# An antibody interface on a mycobacterial anti-sigma factor antagonist

The target was an anti-sigma factor antagonist from *Mycobacterium* sp., or possibly one domain of it. Its site comprised two helical stretches and their adjoining loops, with hydrophobic side chains bordered by charged ones.

Target sequence: MPPLTVSEDQVQDAVVVRVAGDLDAASADALRTGLRGALPGAAQQPSRLLVVDLTEVSYFGSAGLNAMLDCRDEAAAQHVTMTLVAKHPVVTRPIEVTGLGDVLPVHPTVAAALEGTGPPG

Starting antibody Fv: VH: QVHLVQSGAEVKEPGSSVTVSCKASGGKFSLVIISWVRQAPGQGLEWMGGIIIKYGKATSAQRFQGRVTFTADESTTTVYMDLSSLRSDDTAVYYCARDEFYDDPETGYIGPSQLGSWGQGTLVTVSS VL: EIVMTQSPATLSLSSGERATLSCRASRSVDNSLAWYQQKPGQAPRLLIYDTSKRGTGFSARFAGSGSGTEFTLTISSLQSEDSAIYYCQQTDPGPLRTFGQGTKVEIK

Predicted structure:
Amino acid sequence: MPPLTVSEDQVQDAVVVRVAGDLDAASADALRTGLRGALPGAAQQPSRLLVVDLTEVSYFGSAGLNAMLDCRDEAAAQHVTMTLVAKHPVVTRPIEVTGLGDVLPVHPTVAAALEGTGPPG
Amino acid sequence: QVHLVQSGAEVKEPGSSVTVSCKASGGKFSLVIISWVRQAPGQGLEWMGGIIIKYGKATSAQRFQGRVTFTADESTTTVYMDLSSLRSDDTAVYYCARDEFYDDPETGYIGPSQLGSWGQGTLVTVSS
Amino acid sequence: EIVMTQSPATLSLSSGERATLSCRASRSVDNSLAWYQQKPGQAPRLLIYDTSKRGTGFSARFAGSGSGTEFTLTISSLQSEDSAIYYCQQTDPGPLRTFGQGTKVEIK
Repeated sequence: MPPLTVSEDQVQDAVVVRVAGDLDAASADALRTGLRGALPGAAQQPSRLLVVDLTEVSYFGSAGLNAMLDCRDEAAAQHVTMTLVAKHPVVTRPIEVTGLGDVLPVHPTVAAALEGTGPPG
Repeated sequence: QVHLVQSGAEVKEPGSSVTVSCKASGGKFSLVIISWVRQAPGQGLEWMGGIIIKYGKATSAQRFQGRVTFTADESTTTVYMDLSSLRSDDTAVYYCARDEFYDDPETGYIGPSQLGSWGQGTLVTVSS
Repeated sequence: EIVMTQSPATLSLSSGERATLSCRASRSVDNSLAWYQQKPGQAPRLLIYDTSKRGTGFSARFAGSGSGTEFTLTISSLQSEDSAIYYCQQTDPGPLRTFGQGTKVEIK
């Protein structure tokens, strides 16, 4: 199984965290660490936007979803909007069936995420 | 093991409101979503709506919009269903049920919701 | 809103017979379909989830099948304790849930 990789990038005014691999109980802490590390940078941008690019995620289980929600709550506490990028049902379906689309907005591309999100309220 | 305990039976007058509570305990999944389902005497199951406790995010079935409100207290893991402008056809047993999901080892993602745990039911009688 | 339609309304059979219950969705729900068993005076019990997976405590006599818009619950050797009302329910897409109107199974 390839290990989870988490890397940080900046695209325009947004911090983009790129995630590849499986989001499960074994990798949830690595995800939390990577996203938490990106929050200060996102909070310094005018957009206050953290984009989590999940395009290369191959598994997205309940442990990964819980870690994502924890990070979303930490971001909101710092007035950072966290939004997701995915097309593949491995990510989009779990969010749809749990009814969390308003809490974890999903866009098909990073470009769409940058256009479709405003500053946090 | 997930346990749901509901408040006791109510007798209400037409035009009044009722609040039914549902306290959830147990379980390992940190995300708790509670649905409300009612059943009039001799009738089928009718989904009324639900709430994500952590975010206070509620969804109501269209036929109840404007009359039902769902709220939650995350610290006690308790949800409340408030139904207003009661009429005799609101007489029913009101159930809370926890939405449960599973990790699907074959597809690699969270499987669809099902109502795996149900409260004992609360009879609300609206007298004429 | 997705409408779930069950047939027949009542199914009266002898002990040992095979019961076949139908559930139709007004649009595709893929495999996001559950069945519930409800006996008088009790809360419903989850019988089948994800179309064909059995809930805790139900024997292999209960089998679910189907996909998309057409679903079937089969009870392969009807026993007296199977007398109940059976409901189908969908959850696709999102948080909305819709129940069918129920099929009552009776033992003659």

All structures and outcomes described here were model predictions, and none was measured. The prefixes H: and L: denote the antibody's heavy and light chains, each numbered sequentially, and unprefixed residues belong to the target. Each design was built on the current lead, the best design up to that point.

## The margins of the site

The first design had serine in place of H:Phe29, which had rested against Ser62 and Asn66, and proline in place of H:Ser113, which had no stable contact. Predicted binding strength was higher than for the starting antibody, and both replacements were kept. H:Ser29 took over a hydrogen bond to Asn66 from H:Ser30, while H:Pro113 packed against Val97. Either the polar pairing or the nonpolar contact could have helped.

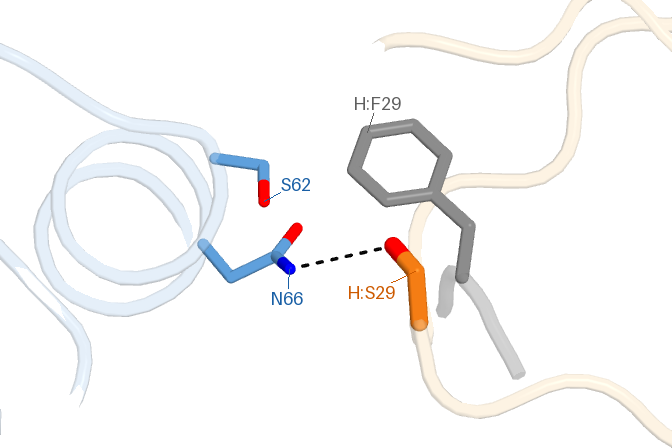
Serine in place of H:Phe29 near Ser62 and Asn66, with the old side chain gray, the new one orange and target residues blue. The close-ups each come from a single predicted structure, whose polar contacts are dashed; the text follows the consensus of the predictions, so the two can differ.

Next came serine in place of H:Phe101, which lay against Thr98, and histidine in place of L:Pro95, which grazed Glu96, Val97 and Thr98. The modelled complex seemed more loosely bound. The serine only brushed Thr98 and the histidine made no lasting contact, suggesting a loss of nonpolar cover.

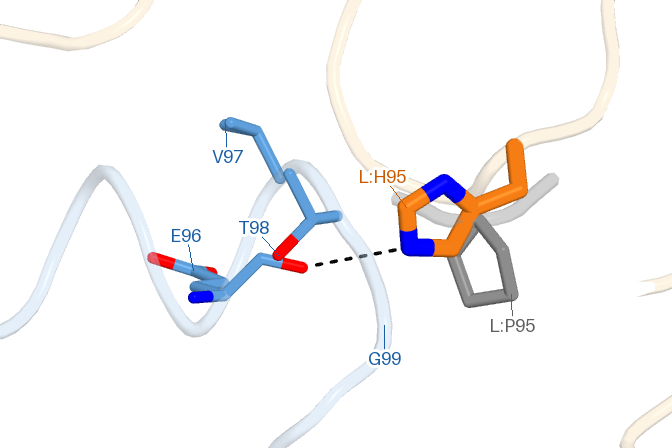
Histidine in place of L:Pro95, with Glu96, Val97, Thr98 and Gly99.

Another design carried asparagine in place of H:Ser30, marginally in contact with Asp70, and histidine in place of H:Tyr109, which by then packed only against Val90. The target was predicted to be engaged better, and this became the current lead. H:Asn30 skimmed Asn66 and Asp70, H:His109 reached Val90, Arg93 and Pro94, and H:Gly108 regained a backbone hydrogen bond with Phe60. The smaller ring may have seated the loop more closely.

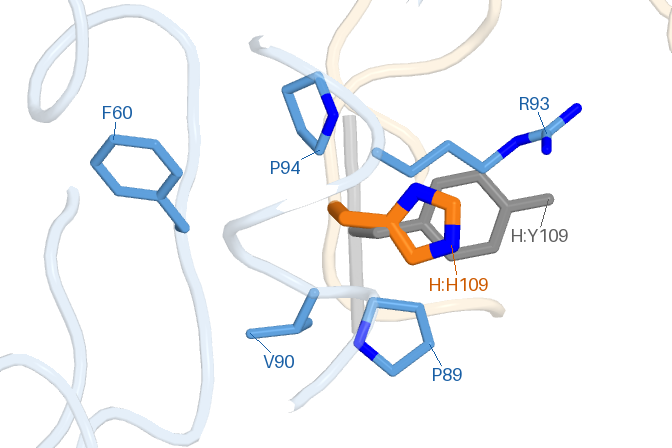
Histidine in place of H:Tyr109, with Phe60, Val90, Arg93 and Pro94.

Threonine in place of H:Ile52, which contacted Leu100, was combined with tyrosine in place of H:Gly108, the backbone partner of Phe60. Computed binding strength fell below that of the current lead. The tyrosine lay against Tyr59, but both earlier contacts disappeared, which probably outweighed the gain.

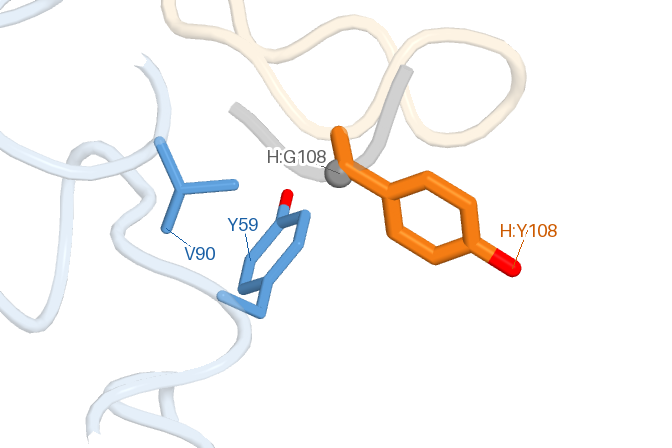
Tyrosine in place of H:Gly108, with Tyr59 and Val90.

Leucine in place of H:Thr107, a residue just within reach of Val90, was tested alone. The predicted complex seemed more tightly bound, and the leucine was retained. It made no stable contact itself, so any benefit was presumably indirect. H:Ile110 gained a backbone hydrogen bond with Phe60, while H:Lys57 stopped packing against Asp102.

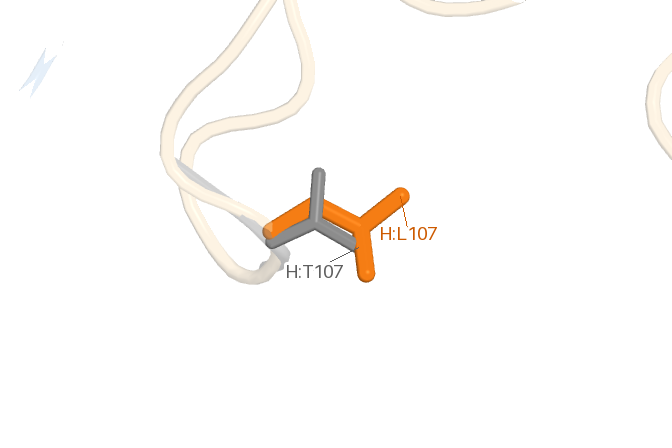
Leucine in place of H:Thr107, with no target residue near enough to draw.

## CDR-H3 and the charged contacts

Tyrosine in place of H:Phe101, then covering Val97 and Thr98, was paired with arginine in place of H:Pro112, which lightly touched Arg93 and Val97. Modelled engagement was poorer than with the current lead. The tyrosine kept only Thr98, and the arginine brought positive charge close to Arg93, a likely source of repulsion.

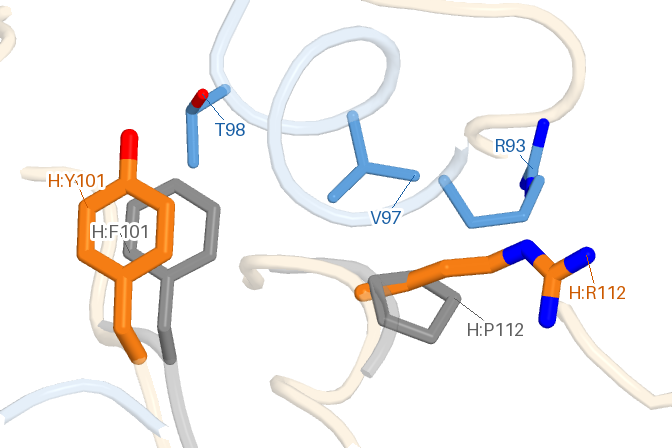
Tyrosine in place of H:Phe101 and arginine in place of H:Pro112, with Arg93, Val97 and Thr98.

The following design had arginine in place of H:Tyr55 and serine in place of H:Asp103. The tyrosine had packed against Leu69, Asp73, Leu100 and Val103 and hydrogen-bonded to Asp73. The aspartate had sat against Gly61 and Ser62, bonding to the latter's backbone and side chain. Predicted binding strength was far lower. The antibody could not be placed reliably on the target, plausibly because two anchors had been removed together.

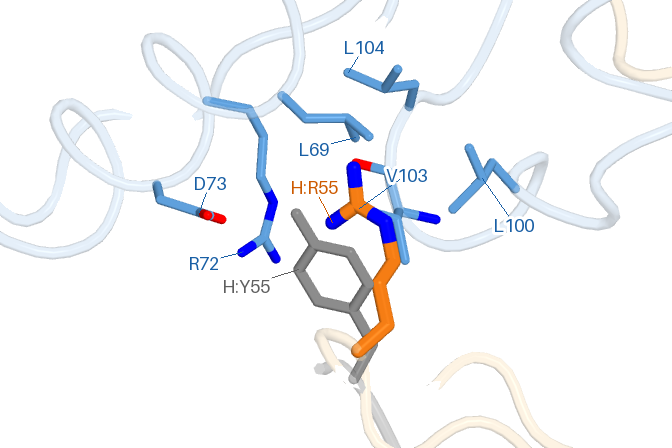
Arginine in place of H:Tyr55, overlaid on the earlier design's pose, with Leu69, Asp73, Leu100 and Val103.

Aspartate in place of H:Lys57, the salt-bridge partner of Asp102, accompanied serine in place of H:Ile110, which packed against Gly61, Ser62, Leu65 and Pro94. The complex was predicted to be looser. H:Asp57 faced a like charge in Asp102, and H:Ser110 kept only Ser62 and the backbone bond to Phe60. Repulsion and lost hydrophobic packing were both credible causes.

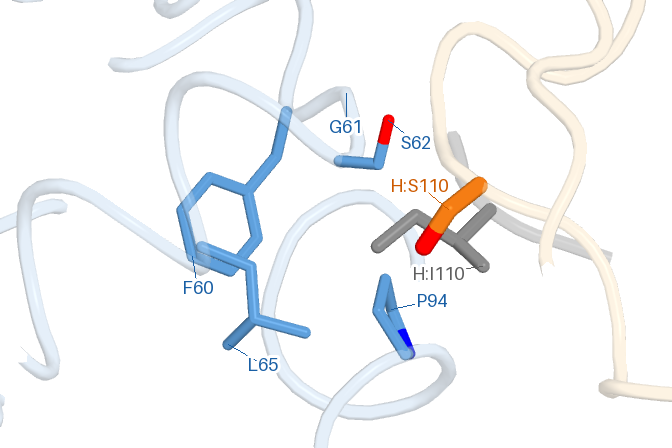
Serine in place of H:Ile110, with Phe60, Gly61, Ser62, Leu65 and Pro94.

Phenylalanine in place of H:Asp103, which bonded to Ser62, was tried with glutamate in place of L:Asp92, which formed a salt bridge with Arg93. The target was engaged far less well in the model. The ring met Tyr59 and Gly61 but could not replace the hydrogen bonds, and H:Ile110 lost Leu65. The longer glutamate preserved the bridge but approached Glu96, perhaps adding repulsion.

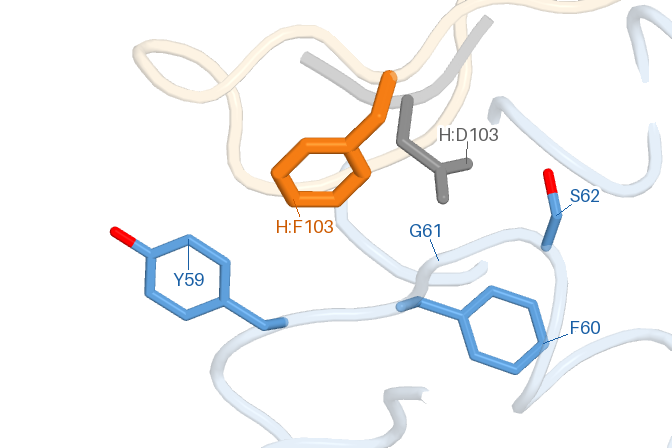
Phenylalanine in place of H:Asp103, with Tyr59, Phe60, Gly61 and Ser62.

Isoleucine in place of H:Phe101 altered only the residue covering Val97 and Thr98. Predicted binding strength was about level with that of the current lead, which remained unchanged. The isoleucine merely grazed Ser62 and Thr98, while H:Ile52 gained contact with Gly99. An aromatic ring therefore appeared dispensable here.

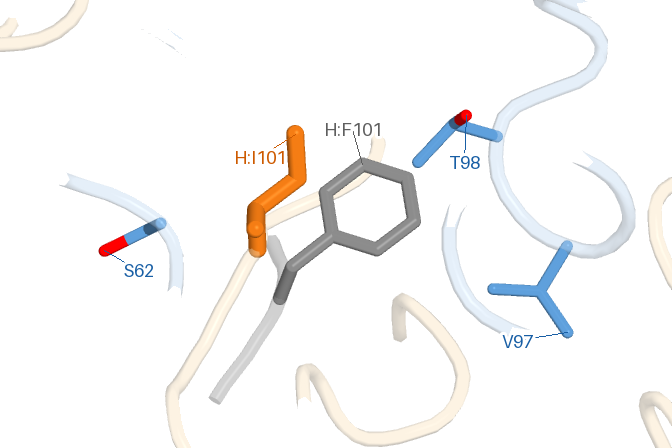
Isoleucine in place of H:Phe101, with Ser62, Val97 and Thr98.

## The Leu69 patch and the surface around Pro94

One design combined phenylalanine in place of H:Leu31, which touched Leu69, Thr98 and Leu100, with aspartate in place of H:Val32, which had no regular partner. The modelled complex seemed tighter, and both replacements were carried forward. H:Phe31 kept the leucine's contacts and added Ser62, Leu65 and Asn66, while H:Asn30 gained hydrogen bonds to Asn66 and packing against Leu69. The ring probably filled the surface between the helices more completely, although an indirect contribution from H:Asp32, which stayed off the target, could not be excluded.

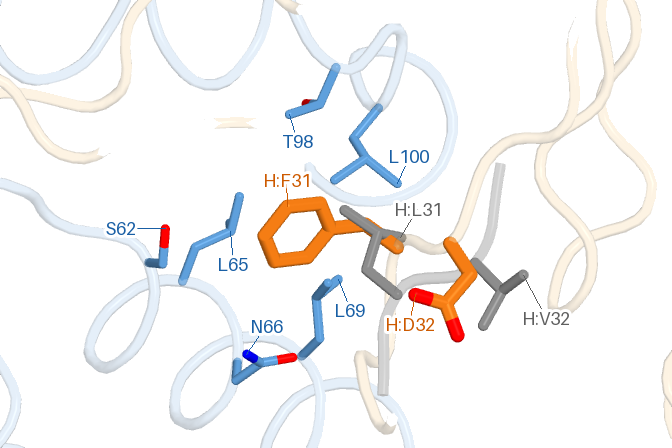
Phenylalanine in place of H:Leu31 and aspartate in place of H:Val32, with Ser62, Leu65, Asn66, Leu69, Thr98 and Leu100.

Tryptophan in place of H:His109 enlarged the ring lying against Val90, Arg93 and Pro94. Predicted engagement was worse than with the current lead. The same partners remained, but H:Phe101 and L:Pro93 lost Val97, and H:Ile110 lost its bond to Phe60. The added bulk seemed to displace neighbouring residues.

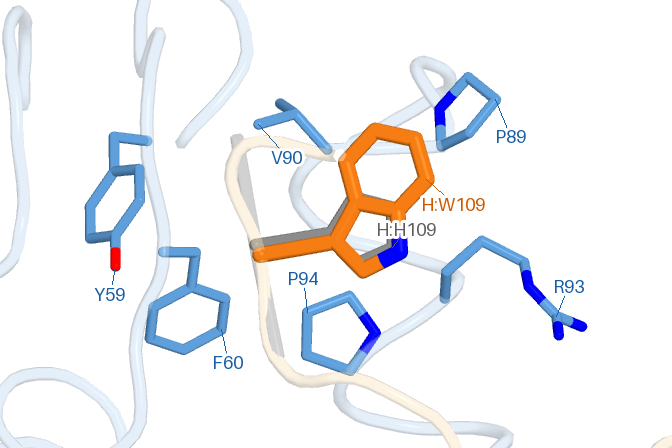
Tryptophan in place of H:His109, with Phe60, Val90, Arg93 and Pro94.

Arginine was then introduced in place of both H:Phe31, which spanned the patch around Leu69, and H:Gly108, which bonded to Phe60. Computed binding strength was lower. H:Arg31 formed salt bridges with Asp70 and Asp73, and H:Arg108 formed one with Asp22 while keeping the Phe60 bond. However, most of the phenylalanine's packing vanished, along with the hold of H:Asn30 on Asn66 and Leu69. Surface ion pairs, which compete with water, apparently could not compensate.

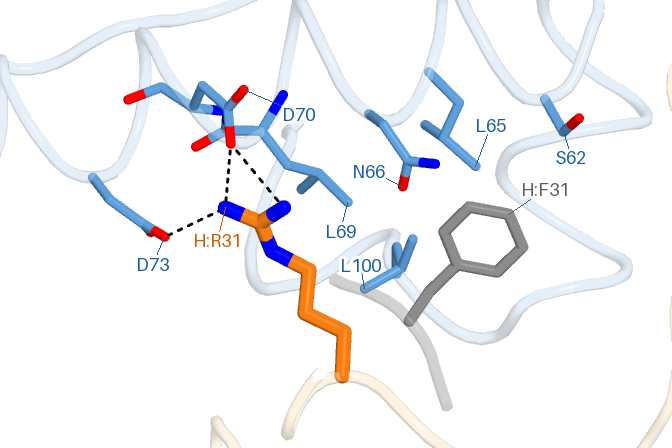
Arginine in place of H:Phe31, with Leu65, Asn66, Leu69, Asp70, Asp73 and Leu100.

## The Ser62 region and its neighbours

Valine in place of H:Tyr55, which reached from Asp73 to Val103, was joined by arginine in place of H:Ile110, which lay between Ser62, Leu65 and Pro94. The predicted complex was far more loosely bound. The valine retained only Val103, the arginine held no stable contact, and H:Asn30 again lost Asn66 and Leu69. New contacts from H:Lys54 and H:Lys57 seemingly did little to offset the lost packing.

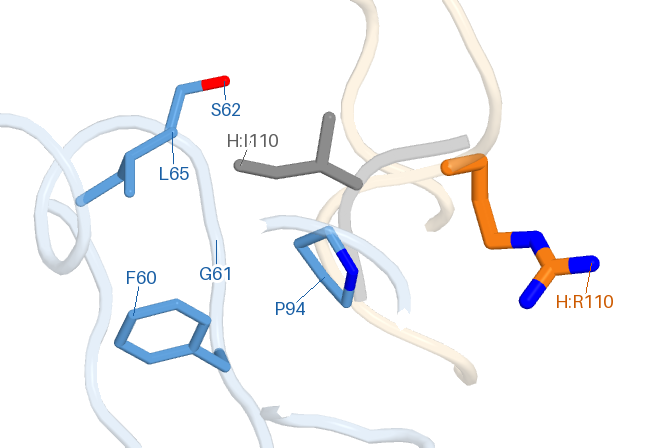
Arginine in place of H:Ile110, with Phe60, Gly61, Ser62, Leu65 and Pro94.

Alanine in place of H:Asp103, the hydrogen-bond partner of Ser62, came with arginine in place of H:Gly111, which skimmed Val97. Modelled engagement was much poorer. Neither new residue held the target, and contacts with Phe60, Arg93 and Thr98 were lost elsewhere. Losing the Ser62 bonds or crowding the glycine position may have unsettled the loop.

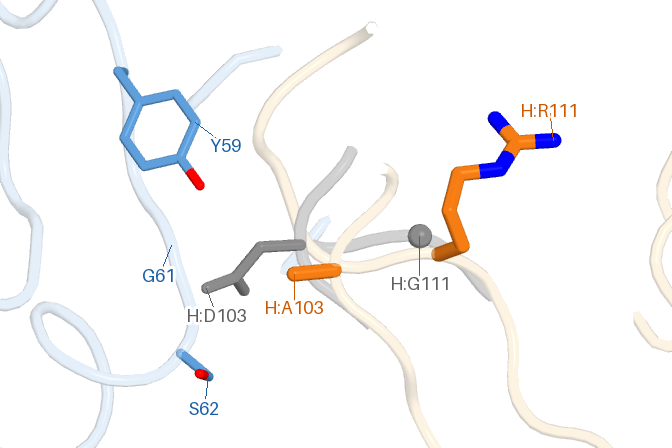
Alanine in place of H:Asp103 and arginine in place of H:Gly111, with Tyr59, Gly61 and Ser62.

A further design had tryptophan in place of H:Phe101, over Val97 and Thr98, and valine in place of H:Ile110, beside Leu65 and Pro94. Predicted binding strength was below that of the current lead. The tryptophan kept both partners, whereas the shorter valine lost Gly61 and Leu65. Incomplete filling was a plausible cause, though neither replacement was tested alone.

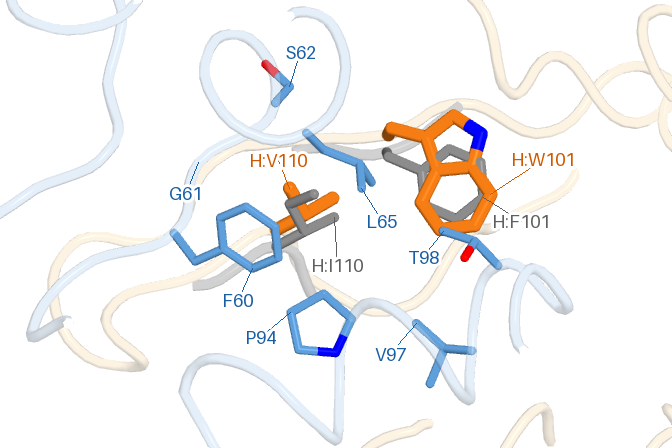
Valine in place of H:Ile110 and tryptophan in place of H:Phe101, with Gly61, Leu65, Pro94, Val97 and Thr98.

Valine in place of H:Phe101, again at Val97 and Thr98, was combined with phenylalanine in place of L:Asp92, the partner of Arg93. The computed complex seemed looser. The valine only brushed Ser62, and the phenylalanine packed against Arg93 without a salt bridge. Since isoleucine had been tolerated at H:101 with similarly sparse contacts, the lost charge pair may have mattered more.

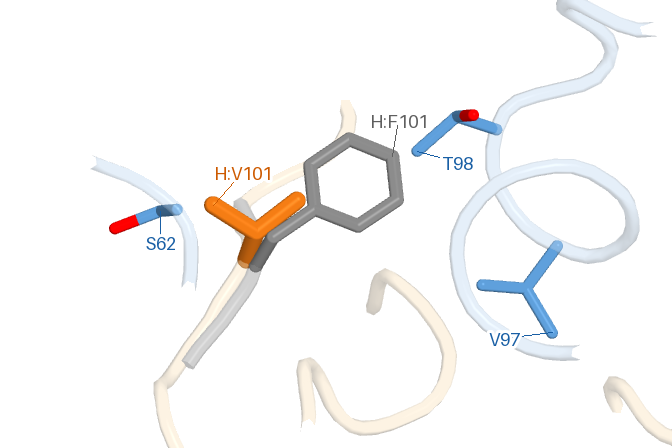
Valine in place of H:Phe101, with Ser62, Val97 and Thr98.

## What the target asked of a binder

The best design overall carried H:Ser29, H:Asn30, H:Phe31, H:Asp32, H:Leu107, H:His109 and H:Pro113, with the light chain unchanged. It had a confidently modelled interface and was predicted to bind far better than the starting antibody.

Its sequence: VH: QVHLVQSGAEVKEPGSSVTVSCKASGGKSNFDIISWVRQAPGQGLEWMGGIIIKYGKATSAQRFQGRVTFTADESTTTVYMDLSSLRSDDTAVYYCARDEFYDDPELGHIGPPQLGSWGQGTLVTVSS VL: EIVMTQSPATLSLSSGERATLSCRASRSVDNSLAWYQQKPGQAPRLLIYDTSKRGTGFSARFAGSGSGTEFTLTISSLQSEDSAIYYCQQTDPGPLRTFGQGTKVEIK

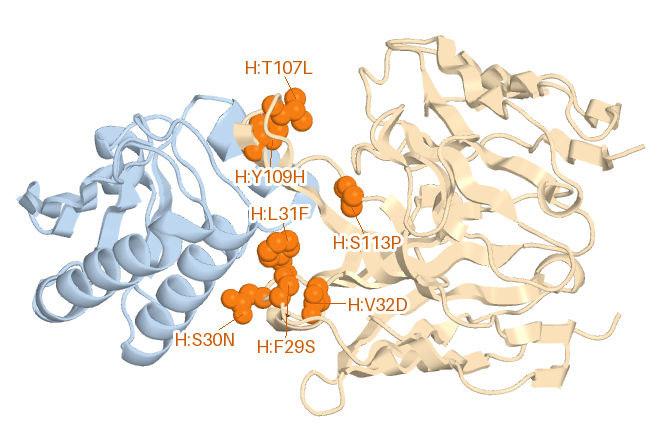
The whole final complex, with the target pale blue, the antibody pale orange and side chains differing from the start shown as orange spheres.

The predictions favored close hydrophobic packing across the middle of the site: phenylalanine at H:31 over Leu65, Leu69 and Leu100, isoleucine at H:110 between Leu65 and Pro94, and isoleucine at H:52 against Leu100. Phenylalanine and isoleucine served about equally at H:101, while histidine suited H:109 better than tryptophan did.

Around this core, they favored H:Asp103 bonded to Ser62 and H:Tyr55 bonded to Asp73. Every design lacking either fared far worse, although each also carried a second replacement. Small polar residues at H:29 and H:30 met Asn66, the backbones of H:Gly108 and H:Ile110 paired with Phe60, and H:Lys54 and L:Asp92 complemented Asp73 and Arg93.

The changes to avoid, according to these models, were shortening the core hydrophobic side chains or exchanging them for arginine, crowding the CDR-H3 glycines, and placing like charges beside Arg93, Glu96 or Asp102.